Client: The target is the bacterial CRISPR-associated endoribonuclease Cas2: MWVIAMFDLPTDTPKARKAYARFRKDLLEDGFTMMQYSVYSRHCASIENAEVHVKRMGAVVPAQGEVRFLTITDNQFGRIKVYVGKKRQPTTQSPSQLQLF

The starting binder is this nanobody: EVQLVESGGGVVQPGGSLRLSCAASGFTGGIINSYWYRQAAGIERELIARIFLFGRISYVDSVKGRFTISRDNSENTMYLQMNSLRAEDTGLYYCAKFIFFDGLEEDLIWGQGTLVTVSS

In silico complex, binder last:
Amino acid sequence: MWVIAMFDLPTDTPKARKAYARFRKDLLEDGFTMMQYSVYSRHCASIENAEVHVKRMGAVVPAQGEVRFLTITDNQFGRIKVYVGKKRQPTTQSPSQLQLF
Amino acid sequence: EVQLVESGGGVVQPGGSLRLSCAASGFTGGIINSYWYRQAAGIERELIARIFLFGRISYVDSVKGRFTISRDNSENTMYLQMNSLRAEDTGLYYCAKFIFFDGLEEDLIWGQGTLVTVSS
Repeated sequence: MWVIAMFDLPTDTPKARKAYARFRKDLLEDGFTMMQYSVYSRHCASIENAEVHVKRMGAVVPAQGEVRFLTITDNQFGRIKVYVGKKRQPTTQSPSQLQLF
Repeated sequence: EVQLVESGGGVVQPGGSLRLSCAASGFTGGIINSYWYRQAAGIERELIARIFLFGRISYVDSVKGRFTISRDNSENTMYLQMNSLRAEDTGLYYCAKFIFFDGLEEDLIWGQGTLVTVSS
């Protein structure tokens, strides 16, 4: 199973930005990795294991923040289609997309 | 270099309308959150509207129902439609964007502001 976390957190104050950074660090420490901006994924051995991580991360969502969790199968995750727009020069804004696999 | 440019400020009578724009350029990362703030003379800058990466929107109570935040399809330009303007809406209006930079850094970037004056 894979858990995909998609978060919309406040960043309008210094305190909110610290909470944003803390939540992002907590995701990484819980075994999530960045797919793209504000979208993180974690492999889980079972749906029961996925529910543990969803509840853990849901309990630490900052005030006025929102997080959506999607749990999908390994087959569904492997079928994610990735399209990259043509550019005349190399992009530096997607350095880790290929590293997710 | 990242730049935010506000425009659309001006002088308007009470009950009038203005549409502010914020154009972003020169960034190499992604825009996460976008904000409108305002500052009246002698008062601290206040948040008035925000739009999140996935489209969630919120307003401070004093502008709710009168102001509308939006963005274009490219996400490079954000707007604030201001209706039913009041004298207390007079101030310098700033856009701000929370940007994810290349190298896995995030920062809040500010524009220079556009002046809105509501007077009879």

Consultant: The structures and outcomes we discuss are computed by a model, so they are plausible but unconfirmed by measurement.

Client: Numbering sequentially along each chain, what does Phe100Val + Asp102Glu + Glu106Tyr do in the binder's CDR3?

Consultant: Phe100 lies against target Arg24, Met34 and Tyr37, Asp102 has no lasting contact, and Glu106 meets target Tyr20 and forms a salt bridge with Arg24. The variant is predicted to strengthen binding and becomes the parent sequence. The binder shifts, setting Val100 on target Tyr20 and Tyr37, Glu102 on Met34 and Tyr37, and Tyr106 on the helical Arg17 and Ala21. Glutamate's longer reach and tyrosine's broad ring may help, but no swap can be credited alone.

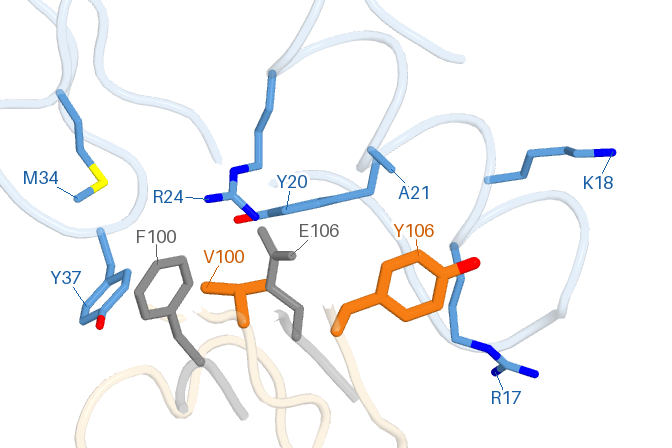
Phe100Val and Glu106Tyr near target Arg17, Tyr20, Ala21 and Tyr37, with old side chains gray, new ones orange and target residues blue. Dashes in these pictures mark polar contacts in a single prediction; the text follows the consensus of the predictions, so the two can differ.

Client: What about Gly30Ser in CDR1?

Consultant: Gly30 only grazes target Tyr37. Predicted binding is stronger, so the swap is kept. Ser30 rests on that ring, and the backbone of binder Leu104 gains a hydrogen bond to target Arg24. A small side chain seems to improve the fit in this setting.

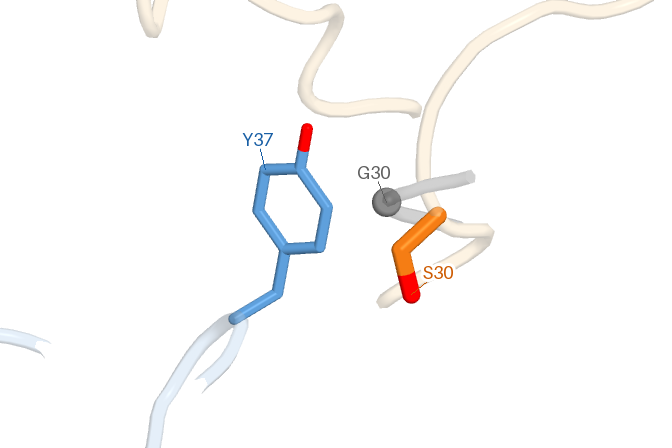
Gly30Ser beside target Tyr37, with the old binder laid onto the new pose.

Client: And Asn33Thr, also in CDR1?

Consultant: Asn33 hydrogen-bonds to a target loop, at Thr11 and the backbone of Leu9. The swap is predicted to weaken binding greatly and is dropped. The shorter threonine hardly reaches either residue, losing bonds that this parent sequence apparently relies on.

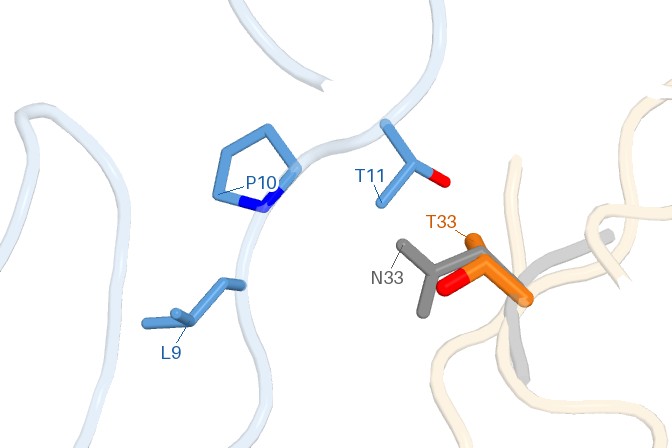
Asn33Thr beside target Leu9, Pro10 and Thr11.

Client: How does Ser30Gly + Asn33Thr + Phe52Met fare?

Consultant: Ser30 rests on target Tyr37, Asn33 bonds to Leu9 and Thr11, and Phe52 in CDR2 covers target Asp8, Leu9 and Pro10. Predicted binding is stronger, making this the parent sequence. Gly30 and Thr33 scarcely touch the target, while Met52 keeps Asp8 and Leu9.

The pose moves: binder Tyr35 gains a hydrogen bond to target Asp12, Phe54 reaches target Arg68, and Val100 reaches target Arg24. Binder Tyr35 stops packing against Thr11, and binder Tyr37 and Arg50 lose hydrogen bonds to target Asp12 and Gln64, respectively. Perhaps the new seating makes Asn33 dispensable, since a swap that is costly alone is tolerated here.

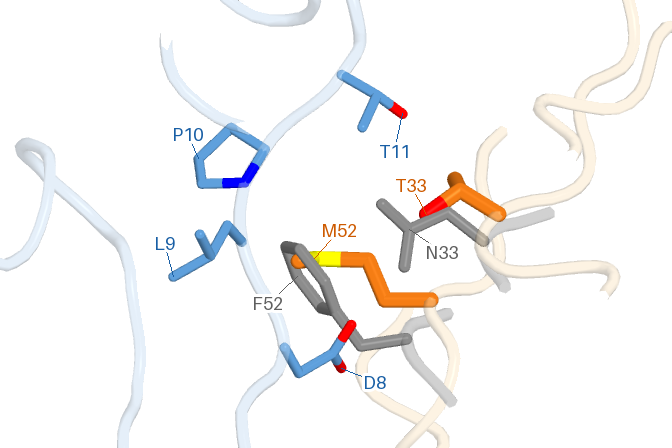
Phe52Met and Asn33Thr along target Asp8, Leu9, Pro10 and Thr11.

Client: What comes of Arg56His + Gly103Asp?

Consultant: Arg56 in CDR2 forms a salt bridge with target Glu66, and Gly103 in CDR3 has no regular partner. The pair is predicted to strengthen binding and is carried forward. His56 merely brushes Glu66 and Asp103 finds no partner either, so the contacts don't explain the gain.

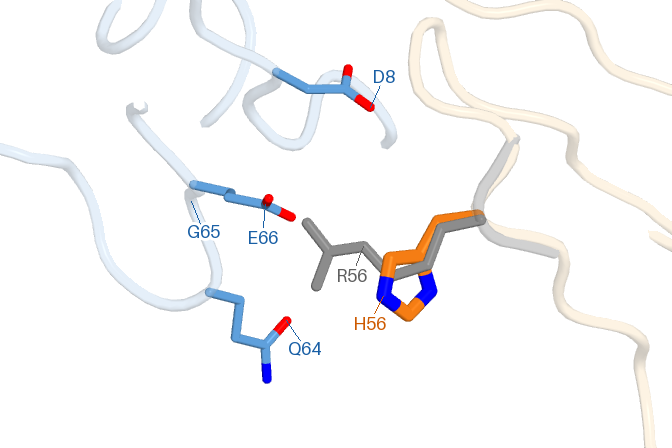
Arg56His near target Asp8, Gln64 and Glu66.

Client: What about Val100Glu + Leu104Ile + Tyr106Trp in CDR3?

Consultant: Val100 sits against target Tyr20, Arg24 and Tyr37, Leu104 against Arg24, Lys25 and Leu28, and Tyr106 against Arg17 and Ala21. Predicted binding is far weaker, and the parent sequence stays. No reliable bound arrangement emerges. Burying a charge at 100 or reshaping the side chains along the target helix could be responsible.

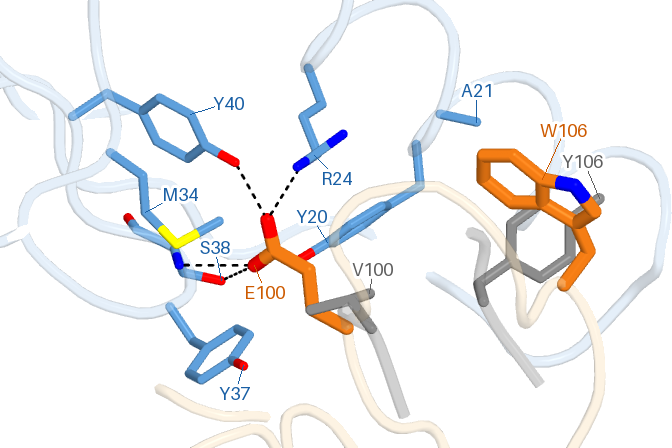
Val100Glu and Tyr106Trp near target Tyr20, Ala21, Arg24 and Tyr37.

Client: And Phe27His in CDR1?

Consultant: Phe27 leans on target Gln99. Predicted binding is about the same, so the swap isn't adopted. His27 just skims target Tyr37, which suggests the Gln99 contact contributes little.

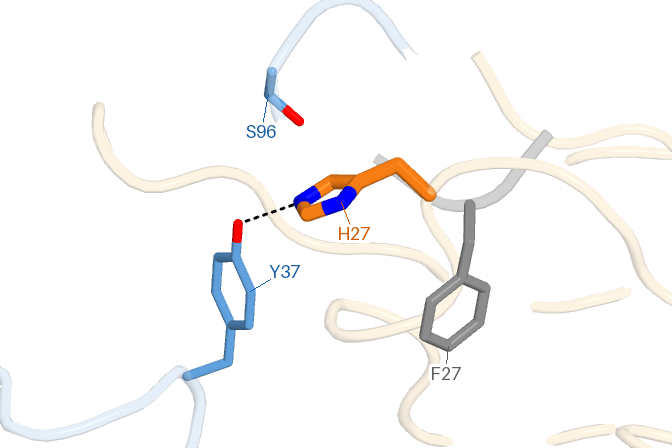
Phe27His near target Tyr37 and Ser96, with the old binder laid onto the new pose.

Client: What does Thr28Glu + Gly29Ala + Phe101Tyr do?

Consultant: In CDR1, Thr28 has no lasting contact and Gly29 grazes target Tyr37, while the backbone of Phe101 in CDR3 hydrogen-bonds to target Arg24. Predicted binding is essentially unchanged, and the parent sequence stands. Glu28 adds a backbone hydrogen bond to target Tyr37, Ala29 still grazes it, and Tyr101 keeps the Arg24 bond. An extra hydrogen bond need not bring a net gain.

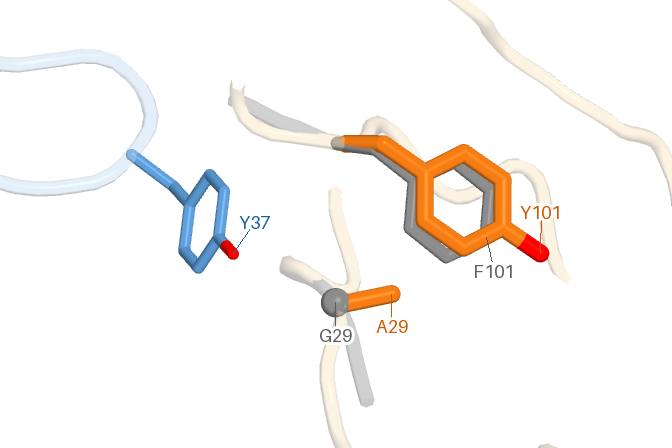
Phe101Tyr and Gly29Ala around target Tyr37.

Client: How about Gly30Ala + Met52Leu + Glu102Asp?

Consultant: Gly30 brushes target Tyr37 and Gln99, Met52 lies on Asp8 and Leu9, and Glu102 on Met34 and Tyr37. The variant is predicted to weaken binding sharply and is set aside. Its placement is uncertain, but branched leucine may fit less well than flexible methionine, and aspartate may fall short, as it does in the starting binder.

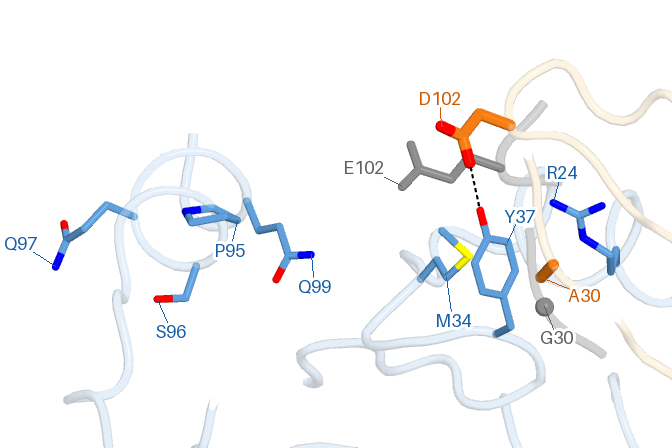
Glu102Asp and Gly30Ala near target Met34, Tyr37 and Gln99.

Client: And Ile32Leu + Glu102Gly + Tyr106Glu?

Consultant: Ile32 in CDR1 presses on target Tyr20, Glu102 on Met34 and Tyr37, and Tyr106 on Arg17 and Ala21. Predicted binding is much weaker, so none is kept. There is no dependable pose to read, though removing both a side chain at 102 and a ring at 106 plausibly costs packing.

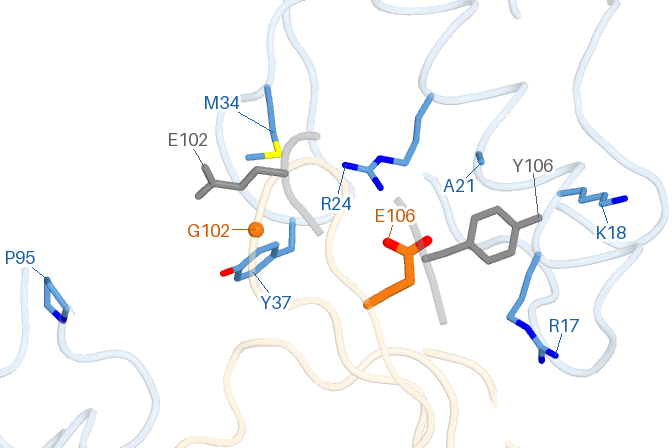
Glu102Gly and Tyr106Glu near target Arg17, Ala21, Met34 and Tyr37.

Client: What happens with Ile32Val + Phe101Ile + Tyr106Arg?

Consultant: Ile32 meets target Tyr20, Phe101 bonds through its backbone to Arg24, and Tyr106 covers Arg17 and Ala21. These swaps are predicted to weaken binding greatly and are dropped. In a shifted pose, Val32 keeps Tyr20, Ile101 loses its hold, and Arg106 hardly touches target Arg17, possibly because like charges repel.

Binder Glu102 leaves target Met34 and Tyr37, and Leu104 leaves Arg24. New packing of binder Phe27 on target Tyr37 and Arg50 on Asp12, plus a salt bridge from binder Asp107 to Arg17, apparently cannot compensate.

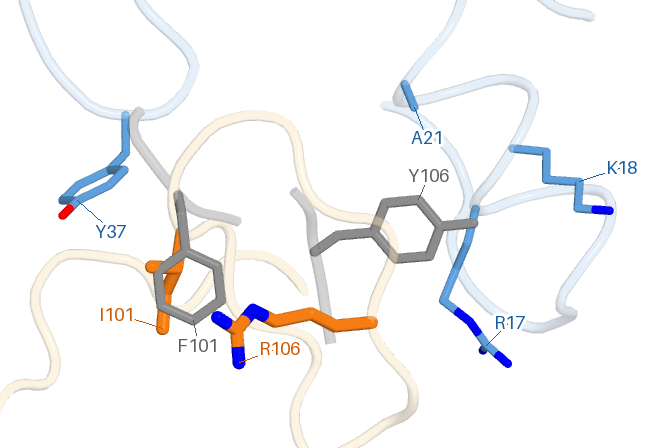
Tyr106Arg and Phe101Ile near target Arg17, Ala21 and Tyr37.

Client: What about Ile31Leu + Val100Asp + Tyr106Trp?

Consultant: Ile31 in CDR1 skims target Gln99, Val100 nestles against Tyr20, Arg24 and Tyr37, and Tyr106 covers Arg17 and Ala21. Predicted binding is far weaker, with no trustworthy pose, and the parent sequence stays. Again an acid at 100 accompanies tryptophan at 106, so buried charge and excess bulk remain inseparable suspects.

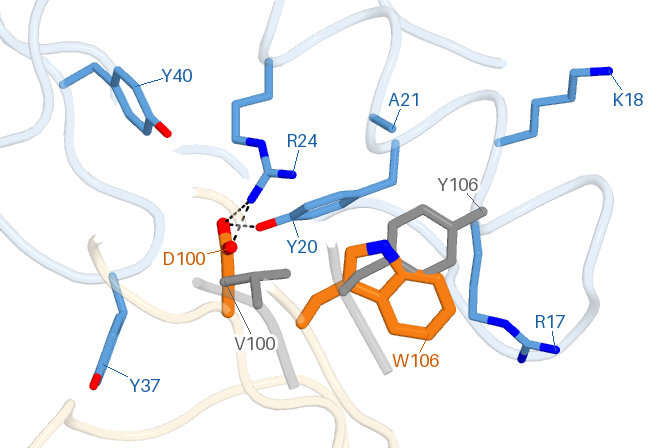
Val100Asp and Tyr106Trp near target Arg17, Tyr20, Arg24 and Tyr37.

Client: And Phe54Pro + Phe98Ala?

Consultant: Phe54 in CDR2 contacts target strand residues Met6, Phe7, Asp8, Glu66 and Arg68, and its backbone hydrogen-bonds to Asp8. Phe98 in CDR3 contacts target Thr11, Arg17 and Tyr20. The pair is predicted to weaken binding severely and is discarded. The model cannot place it with confidence, probably because both rings are gone and proline constrains the backbone.

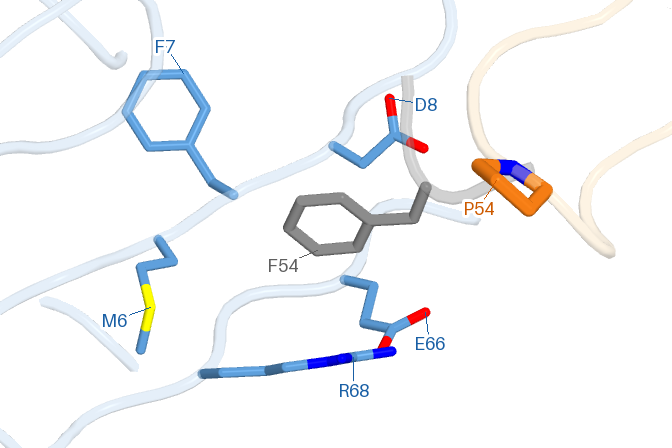
Phe54Pro near target Met6, Phe7 and Asp8, with the variant laid onto the earlier design's pose.

Client: How does Phe27His + Gly30Phe fare?

Consultant: Phe27 rests on target Gln99, and Gly30 lightly touches Tyr37 and Gln99. Predicted binding is weaker, so the parent sequence holds. The binder shifts, with His27 on target Pro90 and Phe30 on target Tyr37. Since Phe27His alone changes little, the bulky ring at 30 is the likelier cause.

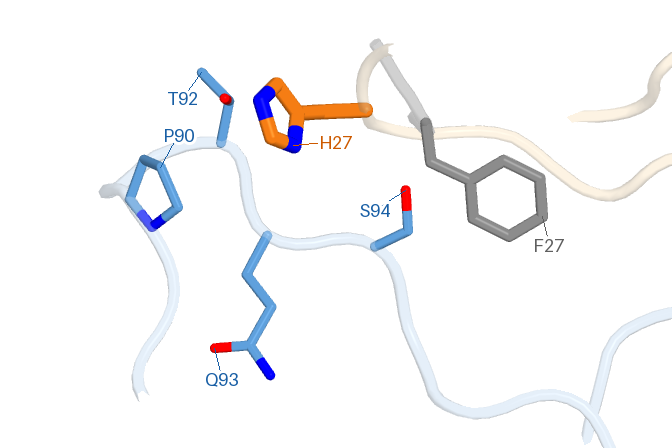
Phe27His near target Pro90, Thr92 and Gln93, with the old binder laid onto the new pose.

Client: What does Gly29Ala + Leu53Tyr + Phe54Tyr do?

Consultant: Gly29 grazes target Tyr37. In CDR2, Leu53 and Phe54 make backbone hydrogen bonds to target Asp8, and Phe54 spans Met6, Phe7, Asp8, Glu66 and Arg68. Predicted binding is much weaker, and the variant is dropped.

Both backbone bonds survive. Binder Phe27, Ala29 and Tyr53 gather on target Tyr37, with Tyr53 also bonding to its backbone and touching Ser38, while binder Glu102 loses that ring. Tyr54 bonds to the backbone of target Ser38 but gives up Glu66 and Arg68. The new contacts may displace more valuable ones.

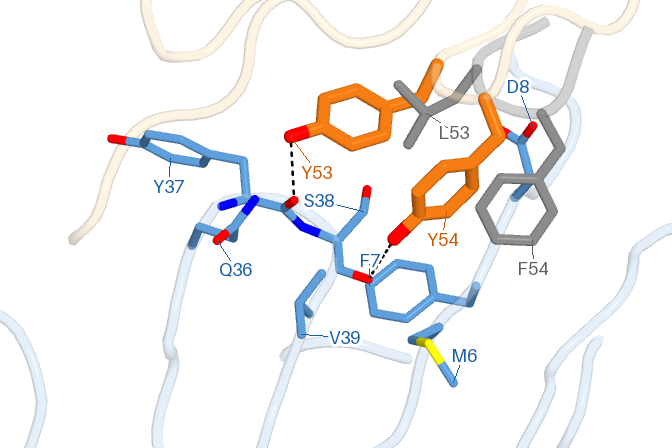
Phe54Tyr and Leu53Tyr near target Met6, Asp8, Tyr37 and Ser38.

Client: And Phe54Leu + Phe98Tyr + Glu102Ser?

Consultant: Phe54 covers that same strand patch, Phe98 meets target Thr11, Arg17 and Tyr20, and Glu102 meets Met34 and Tyr37. The combination is predicted to weaken binding greatly and isn't kept. Its pose is unresolved. Smaller side chains at 54 and 102 may leave gaps, or the hydroxyl at 98 may lack room.

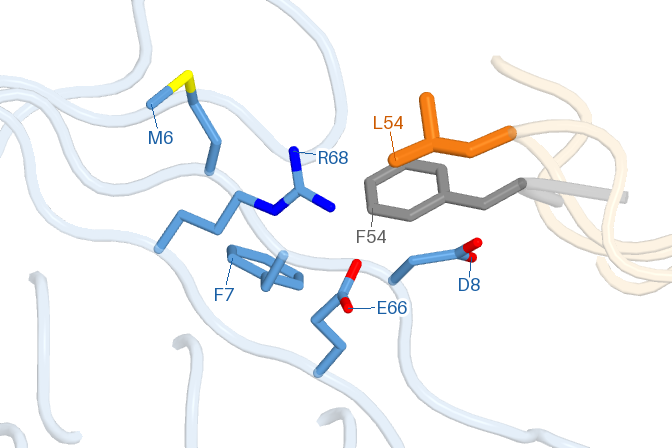
Phe54Leu among target Met6, Phe7, Asp8, Glu66 and Arg68.

Client: What about Ile32Tyr + Glu105Tyr + Tyr106Lys?

Consultant: Ile32 touches target Tyr20, Glu105 in CDR3 brushes target Arg24, and Tyr106 lies on Arg17 and Ala21. Predicted binding is far weaker, leaving the parent sequence in place. No convincing complex emerges. Tyrosine may crowd position 32, and lysine could be repelled by the positively charged helix.

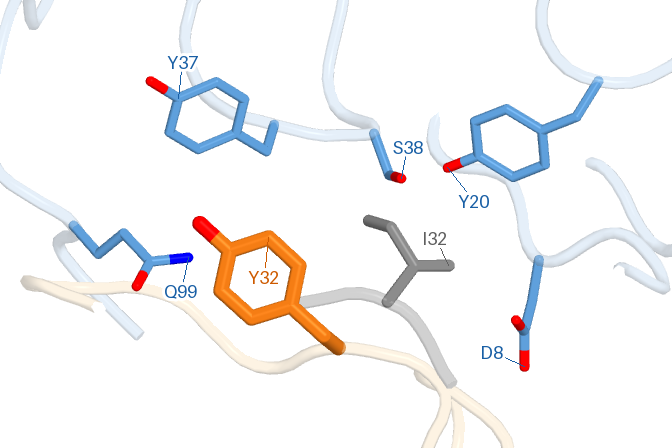
Ile32Tyr near target Tyr20, Tyr37 and Ser38, with the variant laid onto the earlier design's pose.

Client: How about Gly29Val?

Consultant: Gly29 makes only glancing contact with target Tyr37. This swap is predicted to weaken binding sharply and is dropped. Val29 does settle against the ring, so contacts alone don't explain the loss. Branched valine may strain a CDR1 shape that glycine permits.

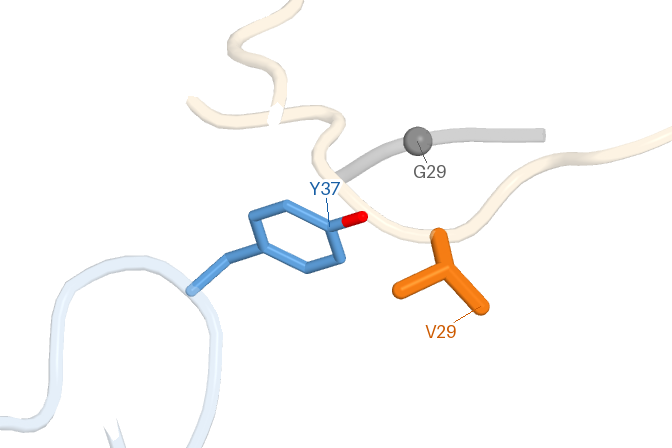
Gly29Val beside target Tyr37, with the old binder laid onto the new pose.

Client: And Ile32Leu + Leu104Phe + Tyr106Asp?

Consultant: All face the target helix: Ile32 at Tyr20, Leu104 at Arg24, Lys25 and Leu28, and Tyr106 at Arg17 and Ala21. Predicted binding is much weaker, and the parent sequence stays. Leu32 only skims target Tyr20, Tyr37 and Ser38, while Phe104 keeps leucine's partners. Binder Asp106 and Asp107 form salt bridges with target Arg24 and Arg17, respectively, but Glu102 loses target Met34 and Tyr37. Charge pairing seems a poor substitute for packing here.

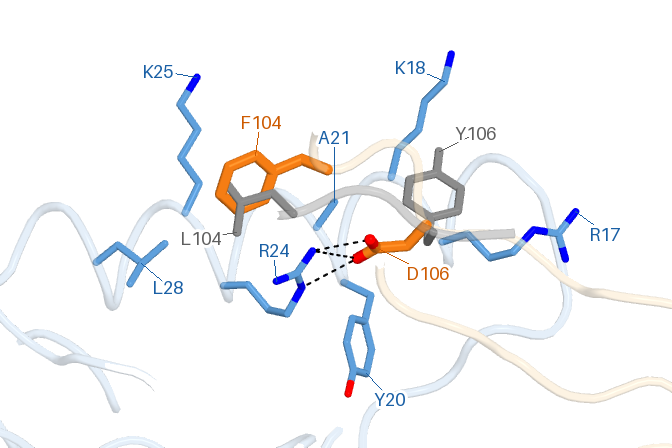
Leu104Phe and Tyr106Asp along target Arg17, Ala21, Arg24, Lys25 and Leu28.

Client: Which design is best overall?

Consultant: It carries Asn33Thr + Phe52Met + Arg56His + Phe100Val + Asp102Glu + Gly103Asp + Glu106Tyr. Its predicted binding is far stronger than the starting binder's, and its interface is modelled with confidence.

Its sequence is: EVQLVESGGGVVQPGGSLRLSCAASGFTGGIITSYWYRQAAGIERELIARIMLFGHISYVDSVKGRFTISRDNSENTMYLQMNSLRAEDTGLYYCAKFIVFEDLEYDLIWGQGTLVTVSS

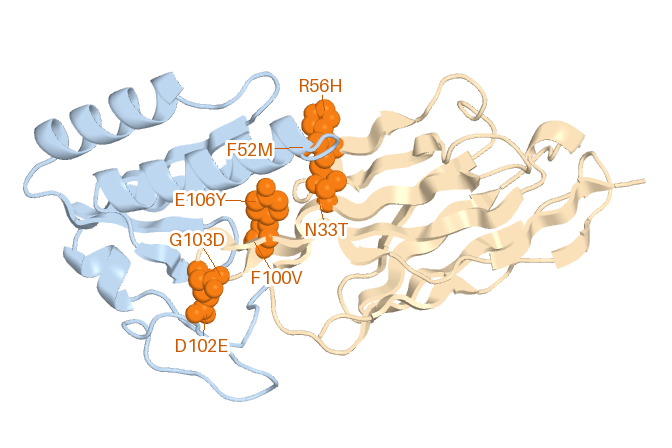
The whole final complex, with the target pale blue, the binder pale orange and side chains that differ from the start as orange spheres.

Client: What does this target want from a binder?

Consultant: The predictions favor hydrophobic and aromatic side chains along the target helix: binder Ile32, Phe98 and a compact Val100 around Tyr20, Leu104 by Arg24, Lys25 and Leu28, and Tyr106 over Arg17 and Ala21. They also favor glutamate's reach at 102, toward target Met34 and Tyr37.

On the target's strands and adjoining loop, they favor binder Phe54 and a flexible Met52, backbone hydrogen bonds from 53 and 54 to Asp8, and polar partners for target Asp12 in binder Tyr35 and Arg50.

They argue against bulk at binder positions 29 and 30, acids at 100, charges at 106, shorter side chains at 102, and replacing the phenylalanines at 54 and 98. Most of those warnings come from combined swaps, so they are less certain for any single position.